# Side-chain replacements in an antibody against a dioxygenase ferredoxin

A glutamate on a short helix stands out at this site on the ferredoxin subunit of the naphthalene 1,2-dioxygenase system from Burkholderiales. Both chains of the starting antibody Fv reach toward it.

Target sequence: MNWIKVASAQELSNDEAKTVNVAGHGVALFRIDDEFFATDSMCTHATALLSEGYIEDGCVECPLHQGRFDVRTGRAMCAPVTVDLRTHTVKREGDDIYVLSPASP

Starting antibody: VH: QVQLQESGPGLVKPSQTLSLTCSFSGFSLSADKMGVGWIRQPSGKGLEWLAHIRKNDRKKYNPSLKSRLTISKDTSKNQVSLKITSVTAADTAVYFCARLDHSSNALDSWGQGTLVTVSS VL: DIQMTQSTSSLSASVGDRVTITCRASQSVFFALNWYQQKPGKAVKLLIYWANRLQSGVPSRFSGSGSGTDYTLTISSLQQEDFATYFCQQRFQAPYTFGQGTKLEIK

Folding the sequences together gives this model.
Amino acid sequence: MNWIKVASAQELSNDEAKTVNVAGHGVALFRIDDEFFATDSMCTHATALLSEGYIEDGCVECPLHQGRFDVRTGRAMCAPVTVDLRTHTVKREGDDIYVLSPASP
Amino acid sequence: QVQLQESGPGLVKPSQTLSLTCSFSGFSLSADKMGVGWIRQPSGKGLEWLAHIRKNDRKKYNPSLKSRLTISKDTSKNQVSLKITSVTAADTAVYFCARLDHSSNALDSWGQGTLVTVSS
Amino acid sequence: DIQMTQSTSSLSASVGDRVTITCRASQSVFFALNWYQQKPGKAVKLLIYWANRLQSGVPSRFSGSGSGTDYTLTISSLQQEDFATYFCQQRFQAPYTFGQGTKLEIK
């Protein structure tokens, strides 16, 4: 498992997200209250990229259906989503944002 | 039936602001799964994505142009506008608007385009 | 930014030919890859979304394939109306970049 640099902190403002590639995995990187969080990029309910969703109060709304996830924990918060997102470990070293690559299946 | 039509000034002088309007029918931006994007094409060249806007005023801009672009919507008129400040000859292009369908993640219906020339 | 490369800018073919157009991304785009058709005087038309899904109203002779960085549009039996310019676009990461286009011409 390796740390992968995915962004600089200046690329994202608060309540913004960006899709990044982490060792062959699509990951959504979020900035919430000056902290960075990462989940799988694909909504668990439908084919939609969560980096395209509306972000408010630490949650992201799937752009296709109004299901919401807690960005910090990945928890599915309301219908139609019922399955939690996988989260990924993030660290910040200065301006550099890293995501820990997920284990092989 | 989904239709989009661009309107713009045709000719703009360098350093001025280019204003474009996309008028559309057959869908509403208040729908959860639709947005509007802007794309341009200089003569004889490829396509360049500029920006898109969705419900709740969610916007994304091409980072290379972000400081010069403003996208906005008027949901009651079914219109989306794009402004590009401080234009140069490099902004001469055909400008397209298109519906962004979130389930396909694609620009699934396009306008015919409007030519904008930046010239003294 | 993700660069999209269509290595062939112009391709000549005859009606009835099988035609393959390729698109390569500078990094994996995870099937977030669309194909468009552009003809002079006509609105741009979506053909394929999510790499391999056929848009409603598009003839079944069009198909898409690929994964990772390498994607392909195939026309199984070329028709007169298929002479056009074809663009790929990635929508994995903004800016949502297009390939430079492949113009398909009559041989």
């Amino acid at each position: 498992m390796n740390w992968i640099k995915v962004a600089s902190a200046q690329e994202l403002s608060n309540d913004e997200a960006k899709t990044v590639n982490v060792a062959g995995h699509g990951v959504a990187l979020f900035r919430i209250d000056d902290e960075f969080f990462a989940t799988d990029s694909m909504c668990t309910h439908a084919t939609a990229l969560l980096s395209e969703g509306y972000i408010e109060d630490g949650c992201v709304e799937c752009p296709l259906h109004q299901g919401r996830f807690d960005v910090r924990t990945g928890r599915a918060m309301c219908a139609p989503v019922t399955v939690d997102l996988r989260t990924h470990t993030v660290k910040r070293e200065g301006d550099d944002i890293y995501v820990l690559s997920p284990a092989s299946p | 039936q989904v239709q989009l039509q661009e309107s713009g000034p045709g000719l703009v002088k360098p350093s001025q602001t280019l204003s474009l309007t996309c008028s559309f029918s057959g869908f509403s931006l208040s729908a959860d799964k639709m947005g509007v994007g802007w794309i341009r094409q200089p003569s004889g060249k490829g396509l360049e994505w500029l920006a898109h806007i969705r419900k709740n005023d969610r916007k994304k801009y091409n980072p290379s142009l972000k400081s010069r672009l403003t996208i906005s919507k008027d949901t009651s008129k079914n219109q989306v506008s794009l402004k590009i400040t401080s234009v140069t000859a490099a902004d001469t292009a055909v400008y397209f608007c298109a519906r962004l369908d979130h389930s396909s993640n694609a620009l699934d219906s396009w306008g015919q385009g409007t030519l904008v020339t930046v010239s003294s | 930014d993700i660069q999209m490369t269509q290595s062939t800018s112009s391709l000549s073919a005859s009606v009835g030919d099988r035609v393959t157009i390729t698109c390569r991304a500078s990094q994996s785009v995870f099937f977030a890859l669309n194909w468009y058709q552009q003809k002079p005087g006509k609105a741009v038309k979506l053909l394929i979304y999510w790499a391999n899904r056929l848009q409603s109203g598009v003839p079944s002779r069009f198909s898409g394939s690929g994964s990772g960085t390498d994607y392909t549009l195939t026309i199984s039996s070329l028709q007169q109306e298929d002479f056009a310019t074809y663009f790929c676009q990635q929508r994995f990461q903004a800016p949502y970049t297009f390939g430079q286009g492949t113009k398909l011409e009559i041989k």

All structures and binding outcomes here are predictions, with no measurements behind them. Numbering is sequential along each chain. Each mutant is built from and compared with the template, the best design so far.

1. Our model suggests that changing heavy-chain lysine 60 to leucine hinders recognition of the target. The lysine forms a salt bridge with target Glu52 and hydrogen-bonds to the Ser51 backbone. Leucine's side chain can do neither, a plausible cause, although the mutant cannot be placed reliably.

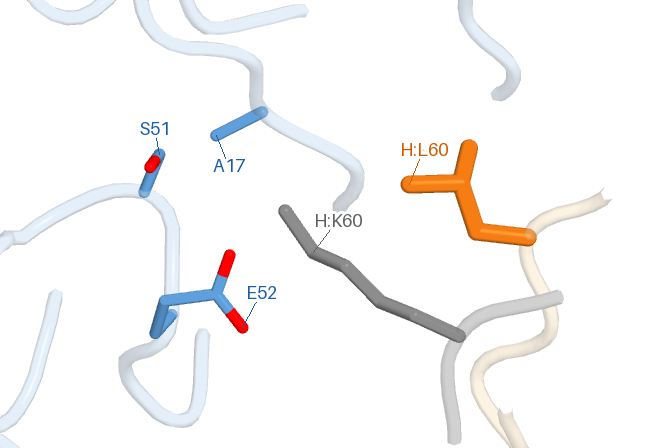
Heavy-chain lysine 60 (gray) to leucine (orange), with target Ala17, Ser51 and Glu52 (blue). Here and below, any dashes link polar atoms that lie close in one sampled model; the text goes by what most predictions agree on, which may be fewer bonds.

2. With light-chain phenylalanine 92 changed to histidine, binding is expected to decrease. The phenylalanine rests against target Thr19, Val20 and Gly26, and its backbone hydrogen-bonds to Thr19. The mutant's position is uncertain, but a smaller, more polar ring may suit this strand surface poorly.

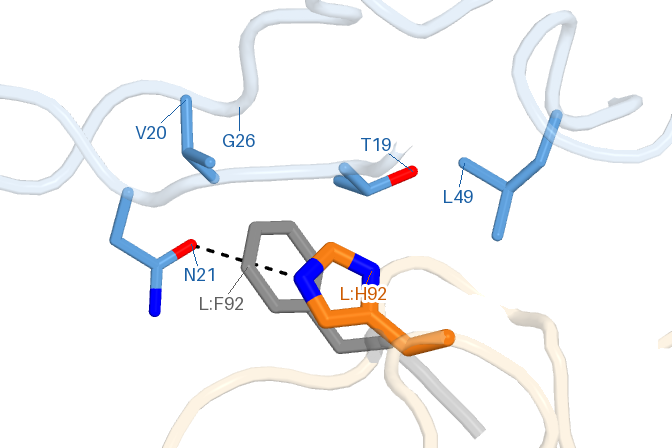
Light-chain phenylalanine 92 to histidine, with target Thr19, Val20 and Gly26.

3. The prediction for light-chain glutamine 93 to phenylalanine is a loss of binding. Glutamine lies against target Lys18 and hydrogen-bonds to the Thr19 backbone. A phenyl ring cannot supply that bond, though no dependable structure confirms this explanation.

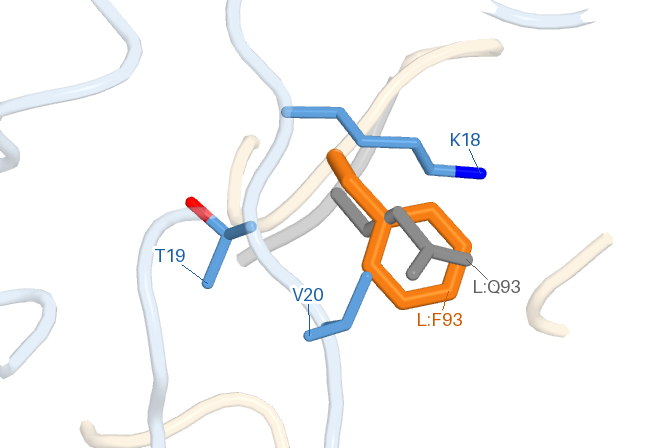
Light-chain glutamine 93 to phenylalanine, with target Lys18, Thr19 and Val20.

4. Modelling suggests that changing light-chain phenylalanine 30 to tyrosine hinders recognition. The original ring covers target Asn21, Gly24, His25 and Gly26. The mutant's geometry is unresolved, so the cost of the added hydroxyl remains unexplained.

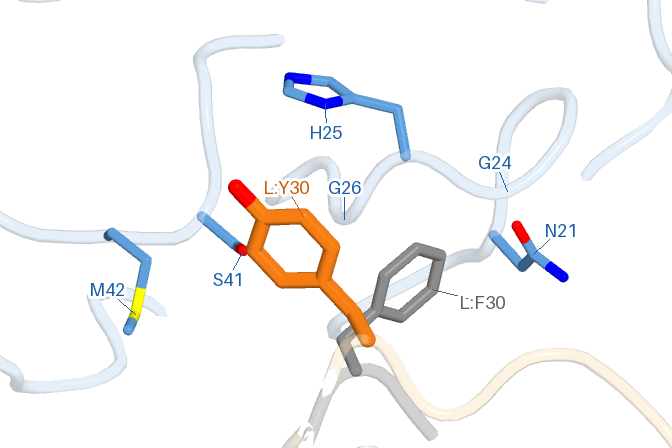
Light-chain phenylalanine 30 to tyrosine, with target Asn21, His25 and Met42.

5. Changing light-chain phenylalanine 30 to arginine is expected to decrease binding. A long, charged side chain may substitute poorly for the ring against target Gly24 and His25, but its contacts cannot be assigned with confidence.

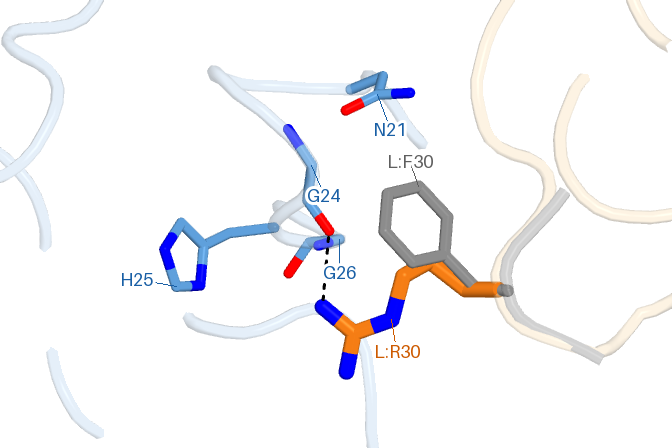
Light-chain phenylalanine 30 to arginine, with target Asn21, Gly24 and His25.

6. The computed call for light-chain tyrosine 96 to arginine is a loss. Tyrosine hydrogen-bonds to target Glu52. Arginine could in principle pair with that acid, yet no trustworthy arrangement emerges, so an opposite charge alone seems insufficient.

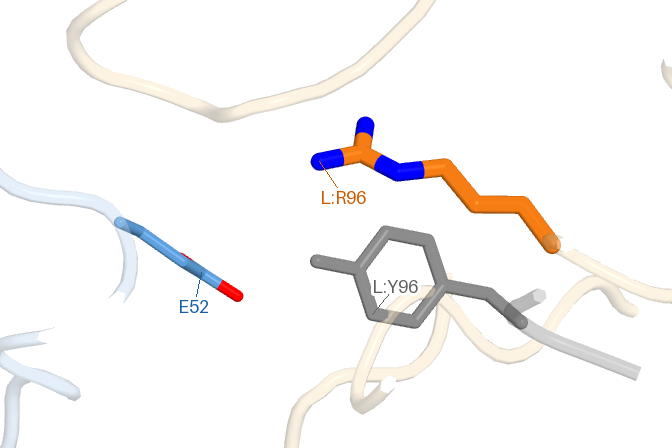
Light-chain tyrosine 96 to arginine, with target Glu52.

7. Our model suggests that heavy-chain histidine 102 to phenylalanine, together with light-chain phenylalanine 30 to isoleucine, enhances recognition. The heavy-chain ring moves from target Pro63 to Glu52, while the isoleucine keeps only target Gly24 and His25. Light-chain Arg91 replaces heavy-chain Arg54 in a salt bridge to target Glu52, and the light-chain Ser28 backbone bonds to target Asn21. Neither replacement can be credited alone, and both enter the template.

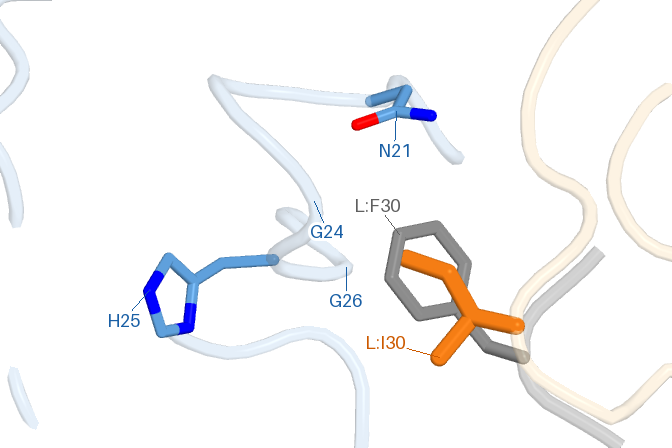
Light-chain phenylalanine 30 to isoleucine, with target Asn21, Gly24 and His25.

8. With light-chain isoleucine 30 changed to histidine, binding is expected to increase greatly. Packing against target Gly24 and His25 gives way to a hydrogen bond with Asn21, and heavy-chain Lys33 gains a salt bridge to target Glu61 and a bond to the Cys62 backbone. Given the tyrosine and arginine results, histidine's compact shape probably matters alongside its polarity. This mutant becomes the template.

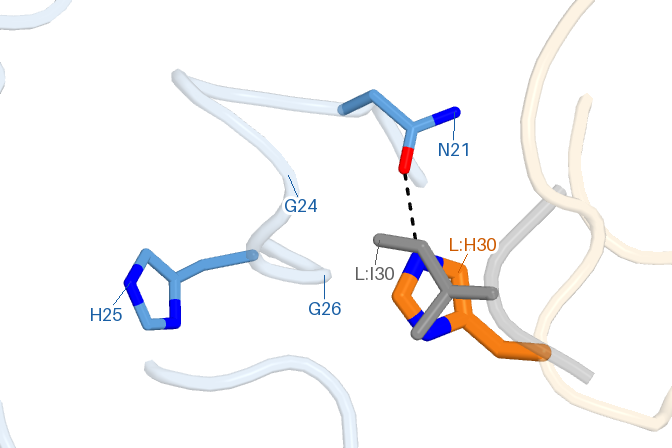
Light-chain isoleucine 30 to histidine, with target Asn21, Gly24 and His25.

9. The prediction for light-chain histidine 30 to leucine is a large loss. Like isoleucine, leucine touches target Gly24 and His25 without bonding to Asn21, and the new links from heavy-chain Lys33 disappear. This reversal supports a role for histidine's hydrogen bond.

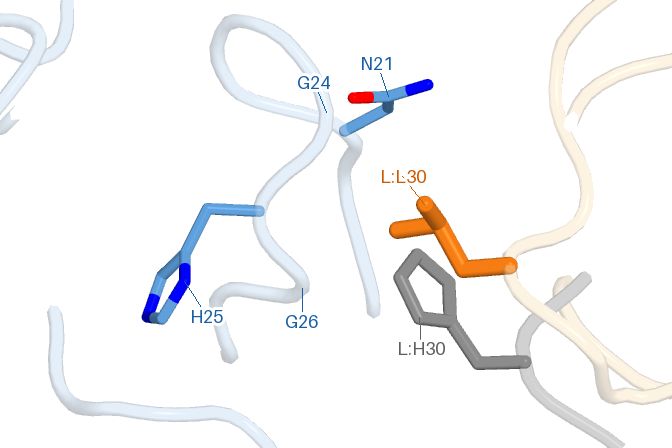
Light-chain histidine 30 to leucine, with target Asn21, Gly24 and His25.

10. Modelling suggests that heavy-chain arginine 54 to tyrosine, with light-chain phenylalanine 92 to leucine, severely hinders recognition. The tyrosine retains a bond to the target Glu52 backbone but loses contact with target Tyr54. Leucine reaches only target Thr19, where phenylalanine also covers Val20, Asn21, Gly26 and Leu49. Reduced packing is a likely cause, though either replacement could be responsible.

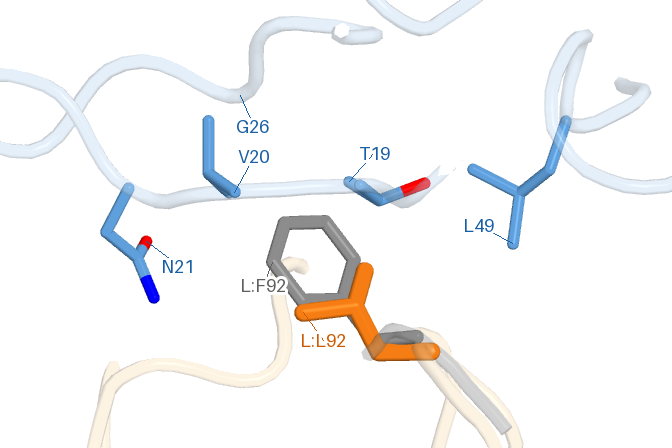
Light-chain phenylalanine 92 to leucine, with target Thr19, Val20 and Leu49.

11. Changing heavy-chain arginine 58 to valine is expected to increase binding. Valine still meets target Tyr54 but gives up a salt bridge to Asp15 and a bond to the Ile55 backbone. Neighbours may compensate: heavy-chain His52 now hydrogen-bonds to target Glu52, and heavy-chain Arg54 to the target Pro63 backbone, although heavy-chain Lys33 loses its polar links. The valine joins the template.

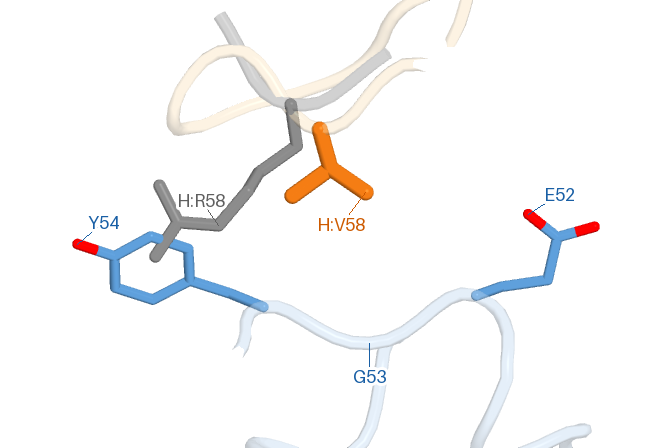
Heavy-chain arginine 58 to valine, with target Glu52, Gly53 and Tyr54 and the old binder overlaid on the new pose.

12. The computed call for light-chain phenylalanine 92 to isoleucine is a large loss. Isoleucine keeps the contacts with target Thr19 and touches Leu49, but leaves Val20, Asn21 and Gly26. Light-chain Ser28 and His30 also lose their bonds to target Asn21, suggesting that the broad ring helps position the neighbouring loop.

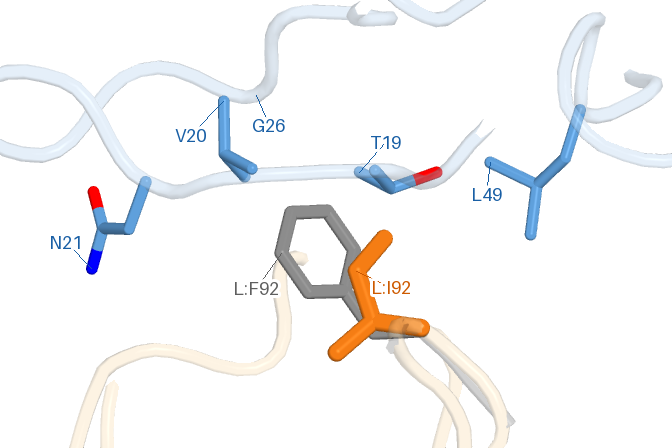
Light-chain phenylalanine 92 to isoleucine, with target Thr19, Asn21 and Leu49.

13. Our model suggests that heavy-chain histidine 52 to tyrosine, with heavy-chain phenylalanine 102 to isoleucine, hinders recognition. Tyrosine preserves the hydrogen bond to target Glu52, while isoleucine keeps target Pro63 and trades Glu52 for Leu64. Heavy-chain Arg54 loses its bond to the target Pro63 backbone. The two replacements' effects cannot be separated.

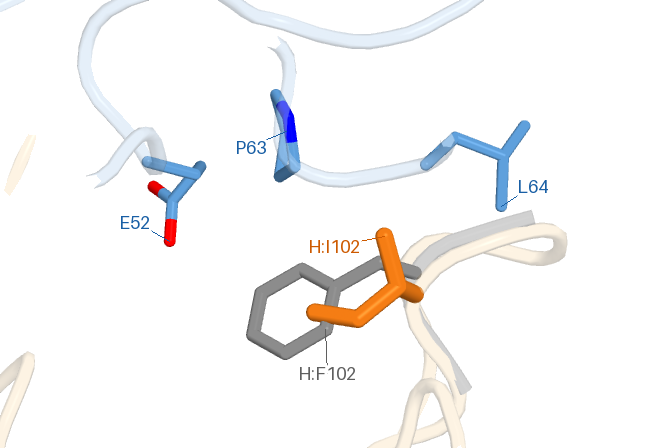
Heavy-chain phenylalanine 102 to isoleucine, with target Glu52, Pro63 and Leu64.

14. With heavy-chain phenylalanine 102 changed to glutamate, binding is expected to decrease. Contact with target Pro63 survives, but that with Glu52 does not, perhaps because the acids repel. Heavy-chain Arg54 and Lys60 gain salt bridges to target Glu52, apparently too little compensation.

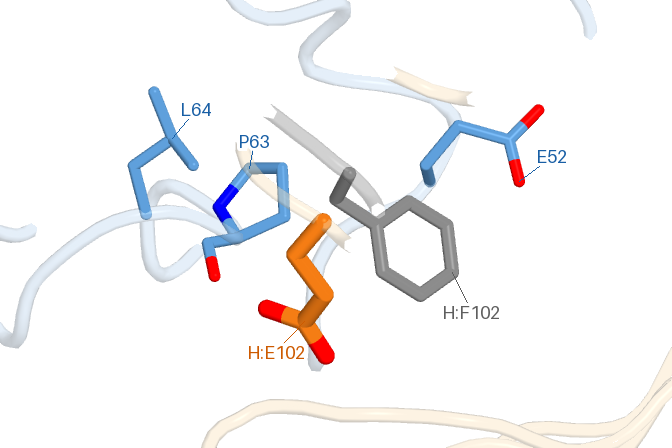
Heavy-chain phenylalanine 102 to glutamate, with target Glu52, Pro63 and Leu64.

15. The prediction for heavy-chain aspartate 32 to serine is essentially no change. Serine keeps the hydrogen bond to target Gln66, adds one to the Pro63 backbone and removes a negative charge near Glu61. These contacts look favorable and do not explain the level result. The template keeps aspartate.

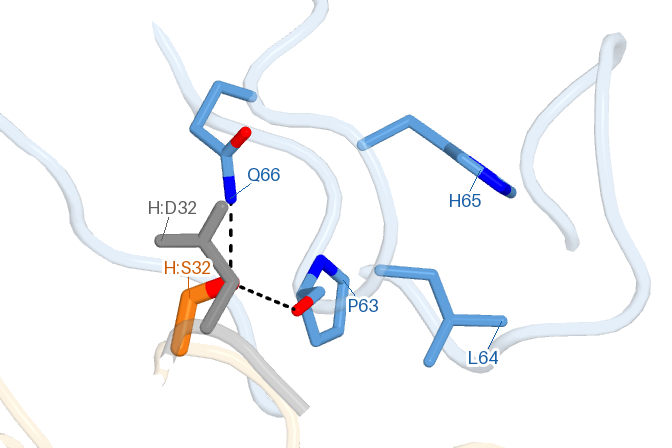
Heavy-chain aspartate 32 to serine, with target Pro63 and Gln66.

16. Modelling suggests that heavy-chain alanine 31 to isoleucine, with light-chain glutamine 93 to glutamate, hinders recognition. Neither alanine nor isoleucine consistently touches the target. Glutamate stays against target Thr19 but loses the backbone bond and the Lys18 contact. The missing amide donor may be the cause, though this pair does not isolate it.

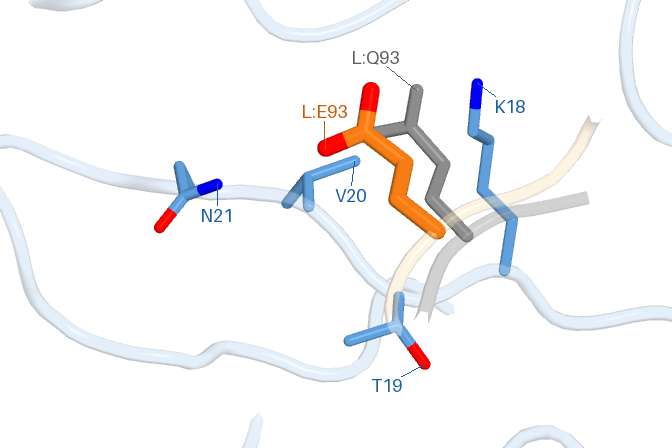
Light-chain glutamine 93 to glutamate, with target Lys18 and Thr19.

17. With light-chain tyrosine 96 changed to asparagine, binding is expected to stay about level. The hydrogen bond to target Glu52 vanishes and asparagine finds no lasting partner. That bond seems dispensable, or offset as heavy-chain Lys33 meets target Leu64 and light-chain Trp50 meets target Met42. The template keeps tyrosine.

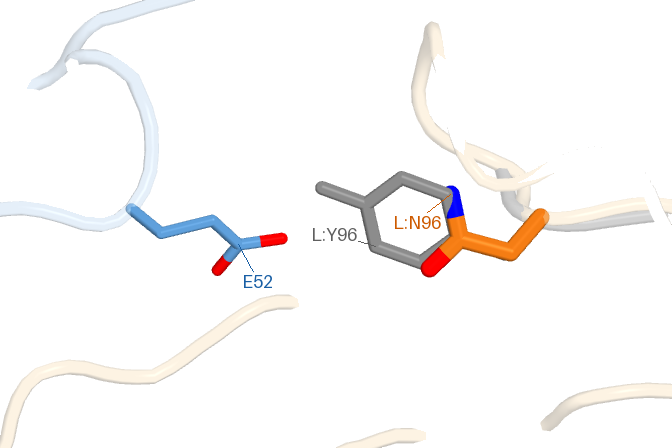
Light-chain tyrosine 96 to asparagine, with target Glu52.

18. The computed call for heavy-chain lysine 60 to glycine, with light-chain phenylalanine 92 to asparagine, is a large loss. The lysine bonds to the backbone of target Ala17 and Ser51, and the ring spans target Thr19, Val20, Asn21 and Gly26. Both footholds are probably weakened, but the mutant complex is too uncertain to tell.

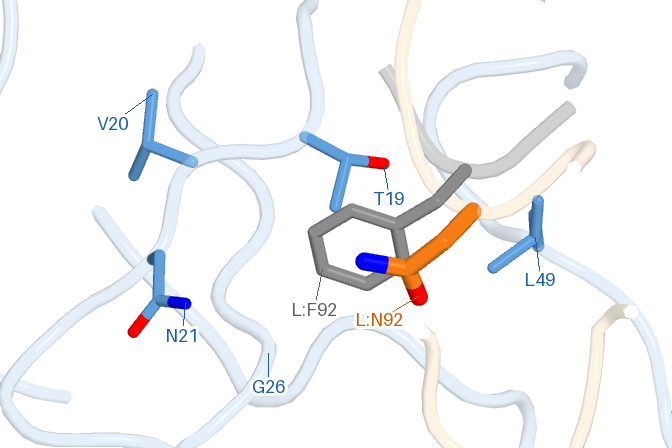
Light-chain phenylalanine 92 to asparagine, with target Thr19, Val20 and Asn21.

The best design is mutant 11, predicted to bind far better than the start. It carries heavy-chain Val58 and Phe102 and light-chain His30.

Final antibody: VH: QVQLQESGPGLVKPSQTLSLTCSFSGFSLSADKMGVGWIRQPSGKGLEWLAHIRKNDVKKYNPSLKSRLTISKDTSKNQVSLKITSVTAADTAVYFCARLDFSSNALDSWGQGTLVTVSS VL: DIQMTQSTSSLSASVGDRVTITCRASQSVHFALNWYQQKPGKAVKLLIYWANRLQSGVPSRFSGSGSGTDYTLTISSLQQEDFATYFCQQRFQAPYTFGQGTKLEIK

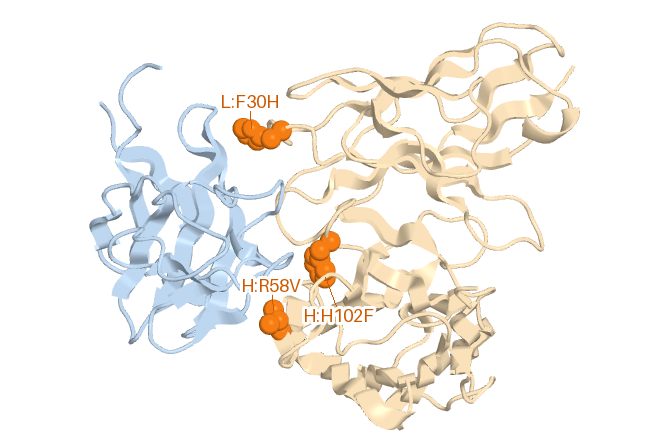
The final complex, with the target pale blue, the antibody pale orange and side chains that differ from the start as orange spheres.

Along the target strands around Thr19 and Asn21, the predictions favor three light-chain features: a broad nonpolar ring at Phe92, an amide donor at Gln93 and a compact hydrogen-bonding ring at His30. They disfavor histidine or isoleucine at light-chain 92, phenylalanine at 93, and aliphatic or larger side chains at 30.

Around target Glu52, Tyr54 and Pro63, they favor heavy-chain Phe102 and Val58 for nonpolar packing, with heavy-chain His52, Arg54 and Lys60 supplying hydrogen bonds. Light-chain Arg91 provides a salt bridge but is never varied. Heavy-chain 32 tolerates serine, and light-chain 96 tolerates asparagine. The predictions argue against glutamate at heavy-chain 102, leucine at heavy-chain 60 and arginine at light-chain 96: even beside the target's glutamate, fit appears to matter more than added positive charge.